# A helical minibinder on the strands of carbonate dehydratase

The surface of carbonate dehydratase covered by this binder is a row of strands bearing aliphatic, aromatic and polar side chains, bordered by loops rich in lysine and arginine. The 68-residue minibinder lays two helices and their connecting loop across it.

Target sequence: MLRENPITSWNSEKKSPSVSEEAYVDPSAVLIGDVRIDKGVYVAPQVVLRADEGSPIVIGEGTNVQDGVIMHALLGTKIVVGPNCSIAHGAILHGPVELEEDIFVGFRVLLFKCRIGKGSFIGHCASVSGVDLPSSVKVPERGFVKSETGVSALDTISEEEREFKKEVLRVNGELAKGYLALA

Starting binder: GGGALGQLDIDSEDFQEMMEFFENFKDYLSEEELSEQFRMMFEDMDEETRELYVEAMQELWAADQAAQ

Backbone model:
């Protein structure tokens, strides 16, 4: 379901979601306002992408956004997800959030006020708030990263995690193509 | 009465971090999920102080629910 954003005292412009013809968005997903979906993207059931305060949500090429993911771009707080990311079930991205590319965000991860460097792996149920992560690091399951000391302590992503990310991208990419073929 | 909120330094950086996170995630998480997040957020504090923050959050959550 695609909807325009409302008019408010700070945002007088109505915008509608822009979805590439080569992206698949499940009918049960809710996209509101300035949401930009690039080619090869897969948006799973019950996803909410809400850009209703004048700041955009951008989902880059080949990214999958899995069941029940919520993104909310607040006033002045854009959310930008680069290409070939995987945002796993139930994660919440509360703007401002930037994911560079080739990032795995685990189940029910919470992201707020952060930029995540290329190739990083955010373990299930982890949180990142108020700091930026460098490239190719791993946040462990249930880790909470909020300080530069915490960032400095992170390990480099393993080969097993790198292969896992590739498989997630492959499977969801094939699903996106399959759903588009059913249309 | 003088619950956990009355025992914390509301001008501290830690209290401000708790409040910012609470305000931005309270509509998406249960009280139990918020409690777990704050135990994770403050895992480096002594147990007594960490649980005081969690209890203060629970007071804020209850007040927020009553206002809805």
């Amino acid at each position: 379901m695609l909807r325009e954003n409302p008019i408010t005292s700070w945002n007088s412009e109505k915008k509608s979601p822009s979805v590439s013809e080569e992206a698949y968005v499940d009918p049960s997903a809710v996209l509101i306002g300035d949401v930009r979906i690039d080619k090869g993207v897969y948006v799973a059931p019950q996803v909410v992408l809400r850009a209703d305060e004048g700041s955009p949500i951008v989902i880059g090429e080949g990214t999958n956004v899995q069941d029940g993911v919520i993104m909310h771009a607040l006033l002045g707080t854009k959310i930008v997800v680069g290409p070939n990311c995987s945002i796993a079930h139930g994660a919440i991205l509360h703007g401002p959030v930037e994911l560079e590319e080739d990032i795995f965000v685990g189940f029910r991860v919470l992201l707020f006020k952060c930029r995540i460097g290329k190739g990083s792996f955010i373990g299930h149920c982890a949180s990142v708030s108020g700091v930026d992560l460098p490239s190719s690091v791993k946040v462990p399951e249930r880790g909470f990263v909020k300080s530069e000391t915490g960032v400095s302590a992170l390990d480099t992503i393993s080969e097993e995690e790198r292969e896992f990310k590739k498989e997630v991208l492959r499977v969801n990419g094939e699903l996106a193509k399959g759903y588009l073929a059913l249309a | 009465g003088g619950g956990a909120l009355g025992q914390l330094d509301i001008d501290s950086e830690d209290f401000q971090e708790m409040m910012e996170f609470f305000e931005n995630f309270k509509d998406y998480l249960s009280e139990e999920e918020l409690s777990e997040q704050f135990r994770m957020m403050f895992e480096d504090m002594d147990e007594e102080t960490r649980e005081l923050y969690v209890e203060a959050m629970q007071e804020l959550w209850a007040a927020d629910q009553a206002a809805q």

All structures here are predicted, and every binding outcome is computed from them rather than measured. Each variant is built on the best design so far, called the parent, and compared with it.

## The two helices and their connecting loop

Taken as a whole, the binder variant N24→G + F25→Y + L29→H may well bind far less tightly than its parent, the starting design. In the parent, F25 rests against the target's I92, H94, L110 and F112, while N24 touches H94 and F112 and makes a backbone hydrogen bond to H94. L29 only grazes I92 and L110. Tyrosine adds a hydroxyl to a largely nonpolar site and glycine can loosen a helix, but the variant has no reliable pose to show which matters.

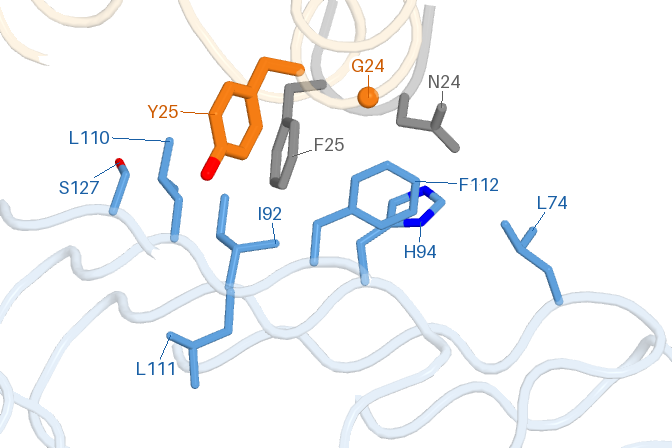
F25→Y and N24→G are overlaid on the parent's pose near target I92, H94, L110 and F112, with old side chains gray, new ones orange and target residues blue. Each close-up shows one of several predicted models, with close polar atoms joined by dashes; the text goes by what most predictions agree on, which may be fewer bonds.

Benchmarked against the parent, E20→S + Q37→H + M40→F ranks far lower for predicted binding. The binder's E20 forms a salt bridge with target K113, Q37 hydrogen-bonds to S127, and M40 lies against R142 and F144. Serine cannot keep the salt bridge, and the two rings are less adaptable than the chains they replace. Any of these could explain why the model cannot place the variant with confidence.

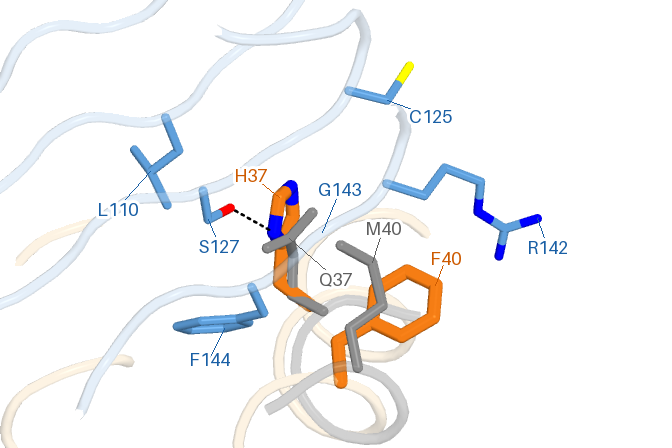
Q37→H and M40→F are shown with target L110, S127, R142 and F144.

Once E17→V + E20→D + Y28→M is introduced, binding is expected to fall sharply, and the pose becomes uncertain. The parent's Y28 covers target I70 and I92 and hydrogen-bonds to R50, a double role that methionine cannot fill. Valine also removes the charge that pairs E17 with target K146, and aspartate shortens the reach toward K113.

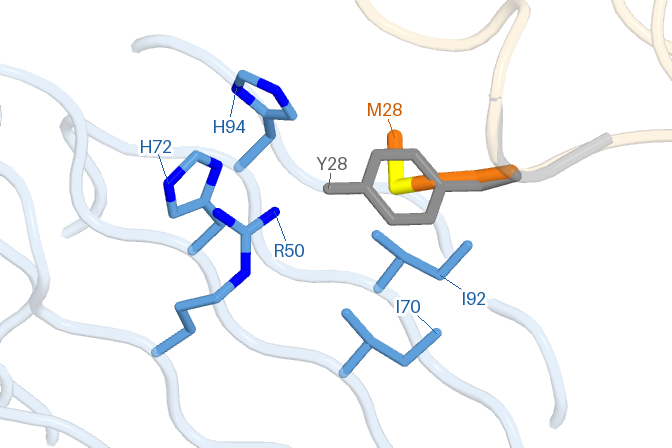
Y28→M is overlaid on the parent's pose beside target R50, I70, H72, I92 and H94.

With E20→W + L29→Y + M41→I, the binder is predicted to grip the target much more weakly. Tryptophan gives up the salt bridge to target K113, and branched isoleucine replaces a flexible methionine lying along F144 and K146. Tyrosine adds bulk near I92 and L110. No dependable pose emerges, and the starting design remains the parent.

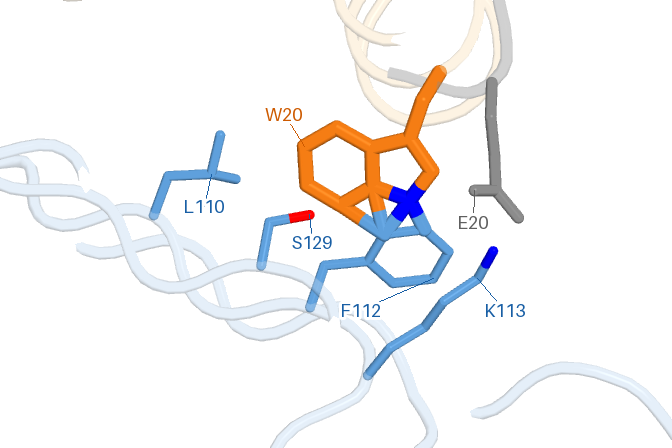
E20→W is shown with target L110, F112, K113 and S129.

## The binder's outer loops

I10→P + M45→E is likely an improvement in predicted binding, and this variant becomes the parent. Both positions lie in binder loops and make no lasting contact with the target before or after, so contacts do not explain the gain. Proline may stiffen its loop, and glutamate may suit solvent better than methionine does, but neither is tested alone.

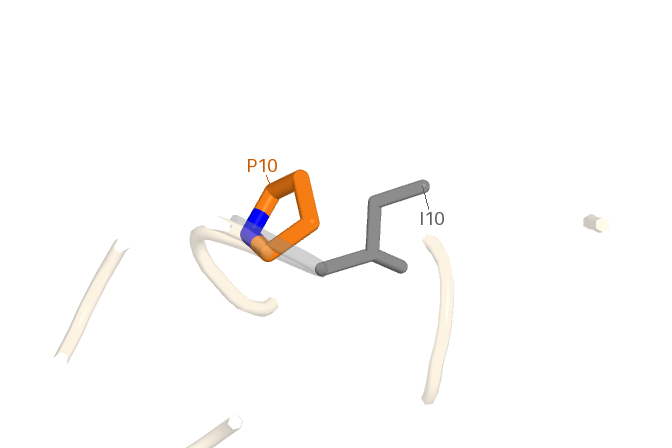
I10→P is shown with no target residue close enough to be drawn.

## The strand surface and its charged rim

For F25→L + E36→F, the computed verdict is much worse binding. Leucine keeps position 25 nonpolar but lacks the broad ring that spans the target's strands from I92 to F112. The current parent's E36 forms a salt bridge with target R142, which phenylalanine cannot make. With the variant's placement unresolved, the two losses cannot be separated.

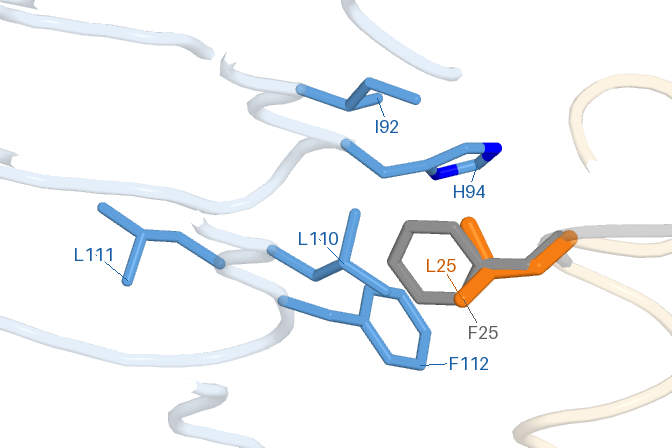
F25→L is overlaid on the parent's pose among target I92, H94, L110, L111 and F112.

Taken together, F21→K + F25→Y + E36→P may well weaken binding greatly. Lysine puts a charge where the parent's F21 meets target F144, and the hydroxyl returns at position 25. Proline removes the partner of target R142 and probably distorts helix 2, since it cannot donate a backbone hydrogen bond. The model finds no convincing fit.

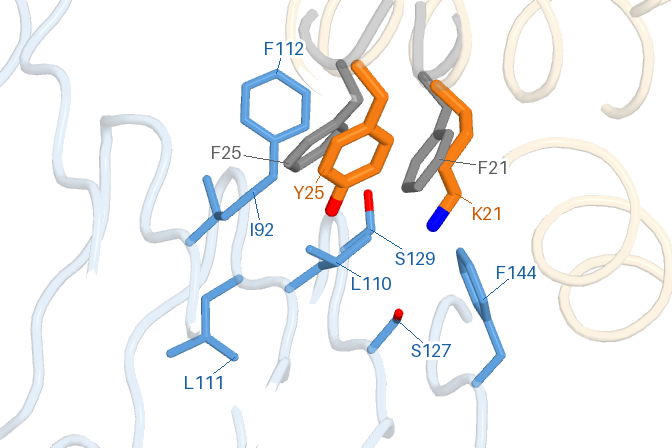
F25→Y and F21→K are overlaid on the parent's pose near target I92, L110, F112 and F144.

Set against the parent, D14→I + E20→D + F25→M ranks far lower in predicted binding. Isoleucine cannot maintain the salt bridge between the binder's D14 and target K146. The other substitutions keep charge or nonpolar character while changing shape. The pose is again uncertain, and reach at position 20 or a flat ring at 25 may matter.

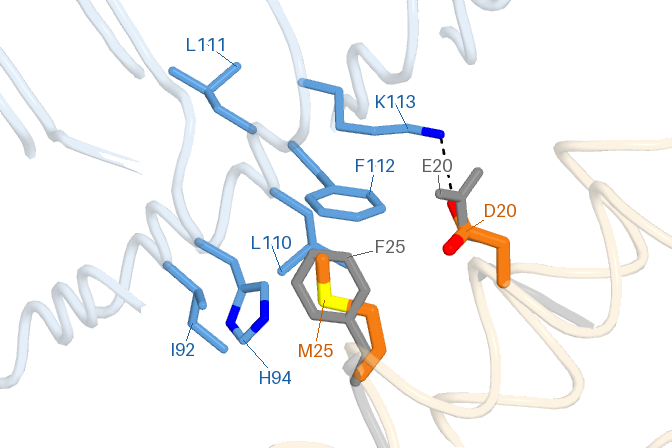
F25→M and E20→D are shown with target I92, H94, L110, F112 and K113.

When E17→W + N24→L is made, binding is expected to drop steeply. The parent's E17 pairs with target K146, and N24 sits against H94 and F112. Tryptophan is far bulkier than glutamate, and leucine's forked, nonpolar tip may fit poorly where helix 1 passes over the strands. Without a trustworthy pose, crowding is only an inference.

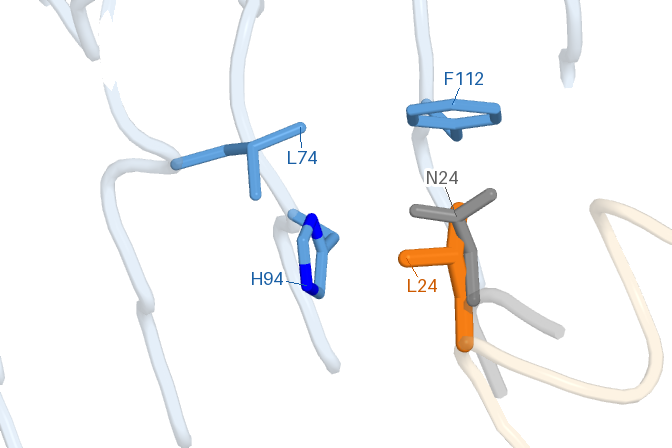
N24→L is shown with target L74, H94 and F112.

With E20→S + F25→A + E36→I, the modelled grip is much poorer and the binder finds no settled position. Alanine removes the ring that covers the target's nonpolar strand residues, while serine and isoleucine remove the acids facing K113 and R142. Centre and rim probably suffer together, and the parent stands.

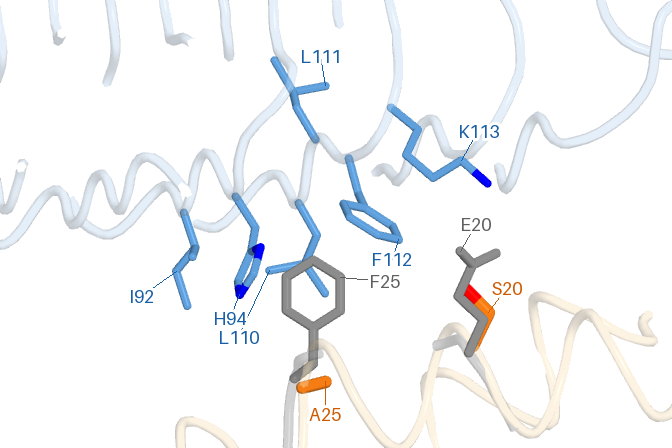
F25→A and E20→S are overlaid on the parent's pose near target I92, H94, L110, F112 and K113.

## From H94 across to F144

Y28→D + Q37→Y + M40→A is likely a major setback for predicted binding. In this parent, Y28 hydrogen-bonds to target R50 and H72 and leans on I70, I92 and H94, a spread that short, charged aspartate could hardly cover. Tyrosine replaces the amide that bonds to S127, and alanine withdraws most of the side chain beside F144. The resulting pose is too uncertain to interpret.

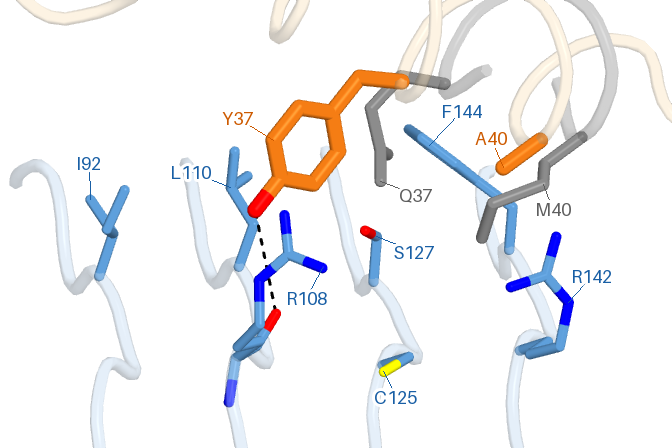
Q37→Y and M40→A are shown with target L110, S127, R142 and F144.

For N24→A + S35→E + M40→L, the computed verdict is better binding, and the variant becomes the parent. A24 still touches target H94 and F112, though the backbone hydrogen bond is gone. L40 keeps the contact with F144 but leaves R142, and position 35 stays clear of the target. Elsewhere, the binder's L29 now meets L110 and Q37 reaches F144, while E20 no longer rests against K113.

Alanine is compact and favors helices, which may explain why it is accommodated where the glycine and leucine variants fare badly. The gain, however, belongs to the three substitutions jointly.

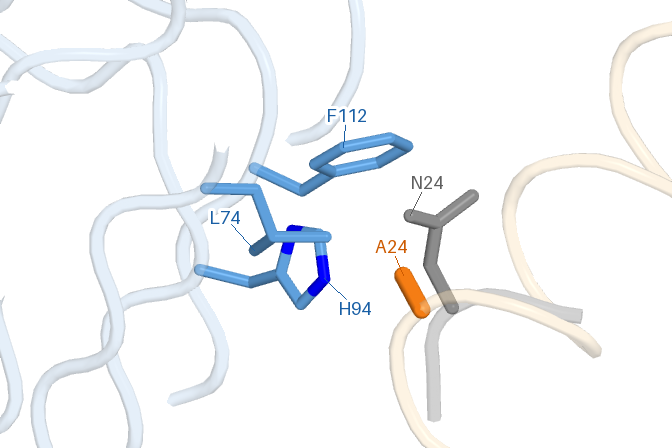
N24→A is shown with target L74, H94 and F112.

As a set, F21→L + A24→V + M41→E may well bind far less tightly than the new parent. Leucine removes the aromatic ring next to target F144, and valine brings a branched side chain close to H94 and F112. Glutamate might attract K146, but it replaces the methionine's nonpolar contact with that residue and F144. No clear binding pose is obtained.

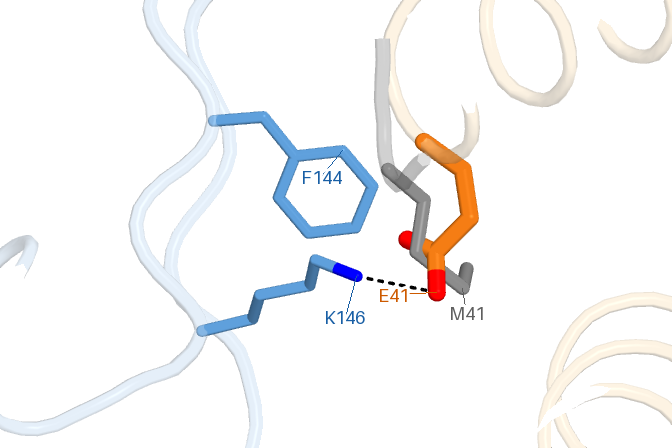
M41→E is shown with target F144 and K146.

Compared with the parent, F25→V + L40→M + M41→L ranks far lower for predicted binding and cannot be placed reliably. Methionine at position 40 is compatible with the interface in earlier parents, so suspicion falls more on the other two substitutions. Valine covers much less of the target's strands than phenylalanine, and leucine has less reach than methionine along F144 and K146.

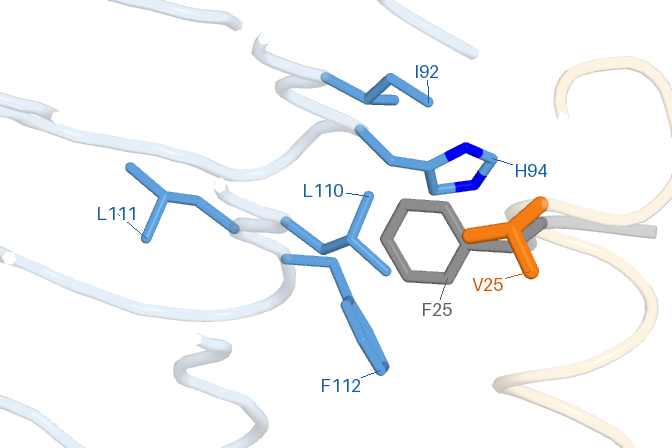
F25→V is shown among target I92, H94, L110, L111 and F112.

## The edge beside K146

Once E17→D + M19→R + E43→G is introduced, binding is expected to increase, and these substitutions are kept. The shorter D17 loses the salt bridge to target K146, and Q37 loses its contact with F144. Positions 19 and 43 have no persistent target contact in either design. The contacts therefore do not account for the gain, though they suggest that the bridge from position 17 is dispensable while the binder's D14 still pairs with K146.

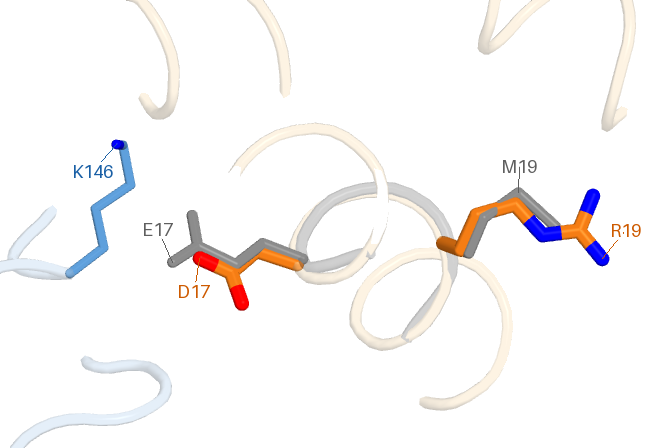
E17→D and M19→R are shown with target K146.

## The complete interface

This last variant is the best design overall. It carries I10→P + E17→D + M19→R + N24→A + S35→E + M40→L + E43→G + M45→E, has a confidently modelled interface, and is predicted to bind far better than the starting design.

Final binder: GGGALGQLDPDSEDFQDMREFFEAFKDYLSEEELEEQFRLMFGDEDEETRELYVEAMQELWAADQAAQ

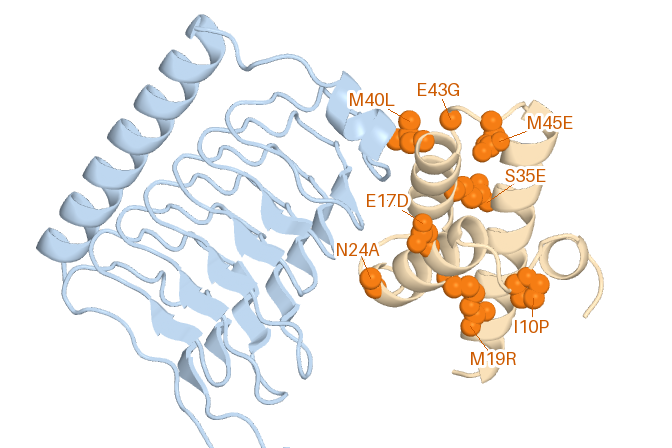
The final complex shows the target in pale blue and the binder in pale orange, with side chains that differ from the start as orange spheres.

Because every variant combines substitutions, preferences at single positions remain inferences. Over the strands, the predictions favor phenylalanine at binder position 25, against target I92, H94, L110 and F112. They favor tyrosine at 28, with its ring on I70 and I92 and its hydroxyl available to R50. Compact alanine suits position 24, while L29 and Q37 cover L110 and the glutamine also bonds to S127.

Around target F144, the predictions favor nonpolar side chains, namely the binder's F21, L40 and M41, with M41 and F42 lying against K146. The basic rim calls for acids, with binder D14 facing K146, E20 facing K113 and E36 facing R142.

The changes to avoid are those that recur in variants predicted to bind poorly: replacing the aromatics at 21, 25 or 28, shortening or neutralizing E20, removing the charge of E36, exchanging Q37 or M41, and placing glycine or a branched nonpolar residue at 24. The favored designs preserve that framework and make most of their changes at positions with little or no target contact.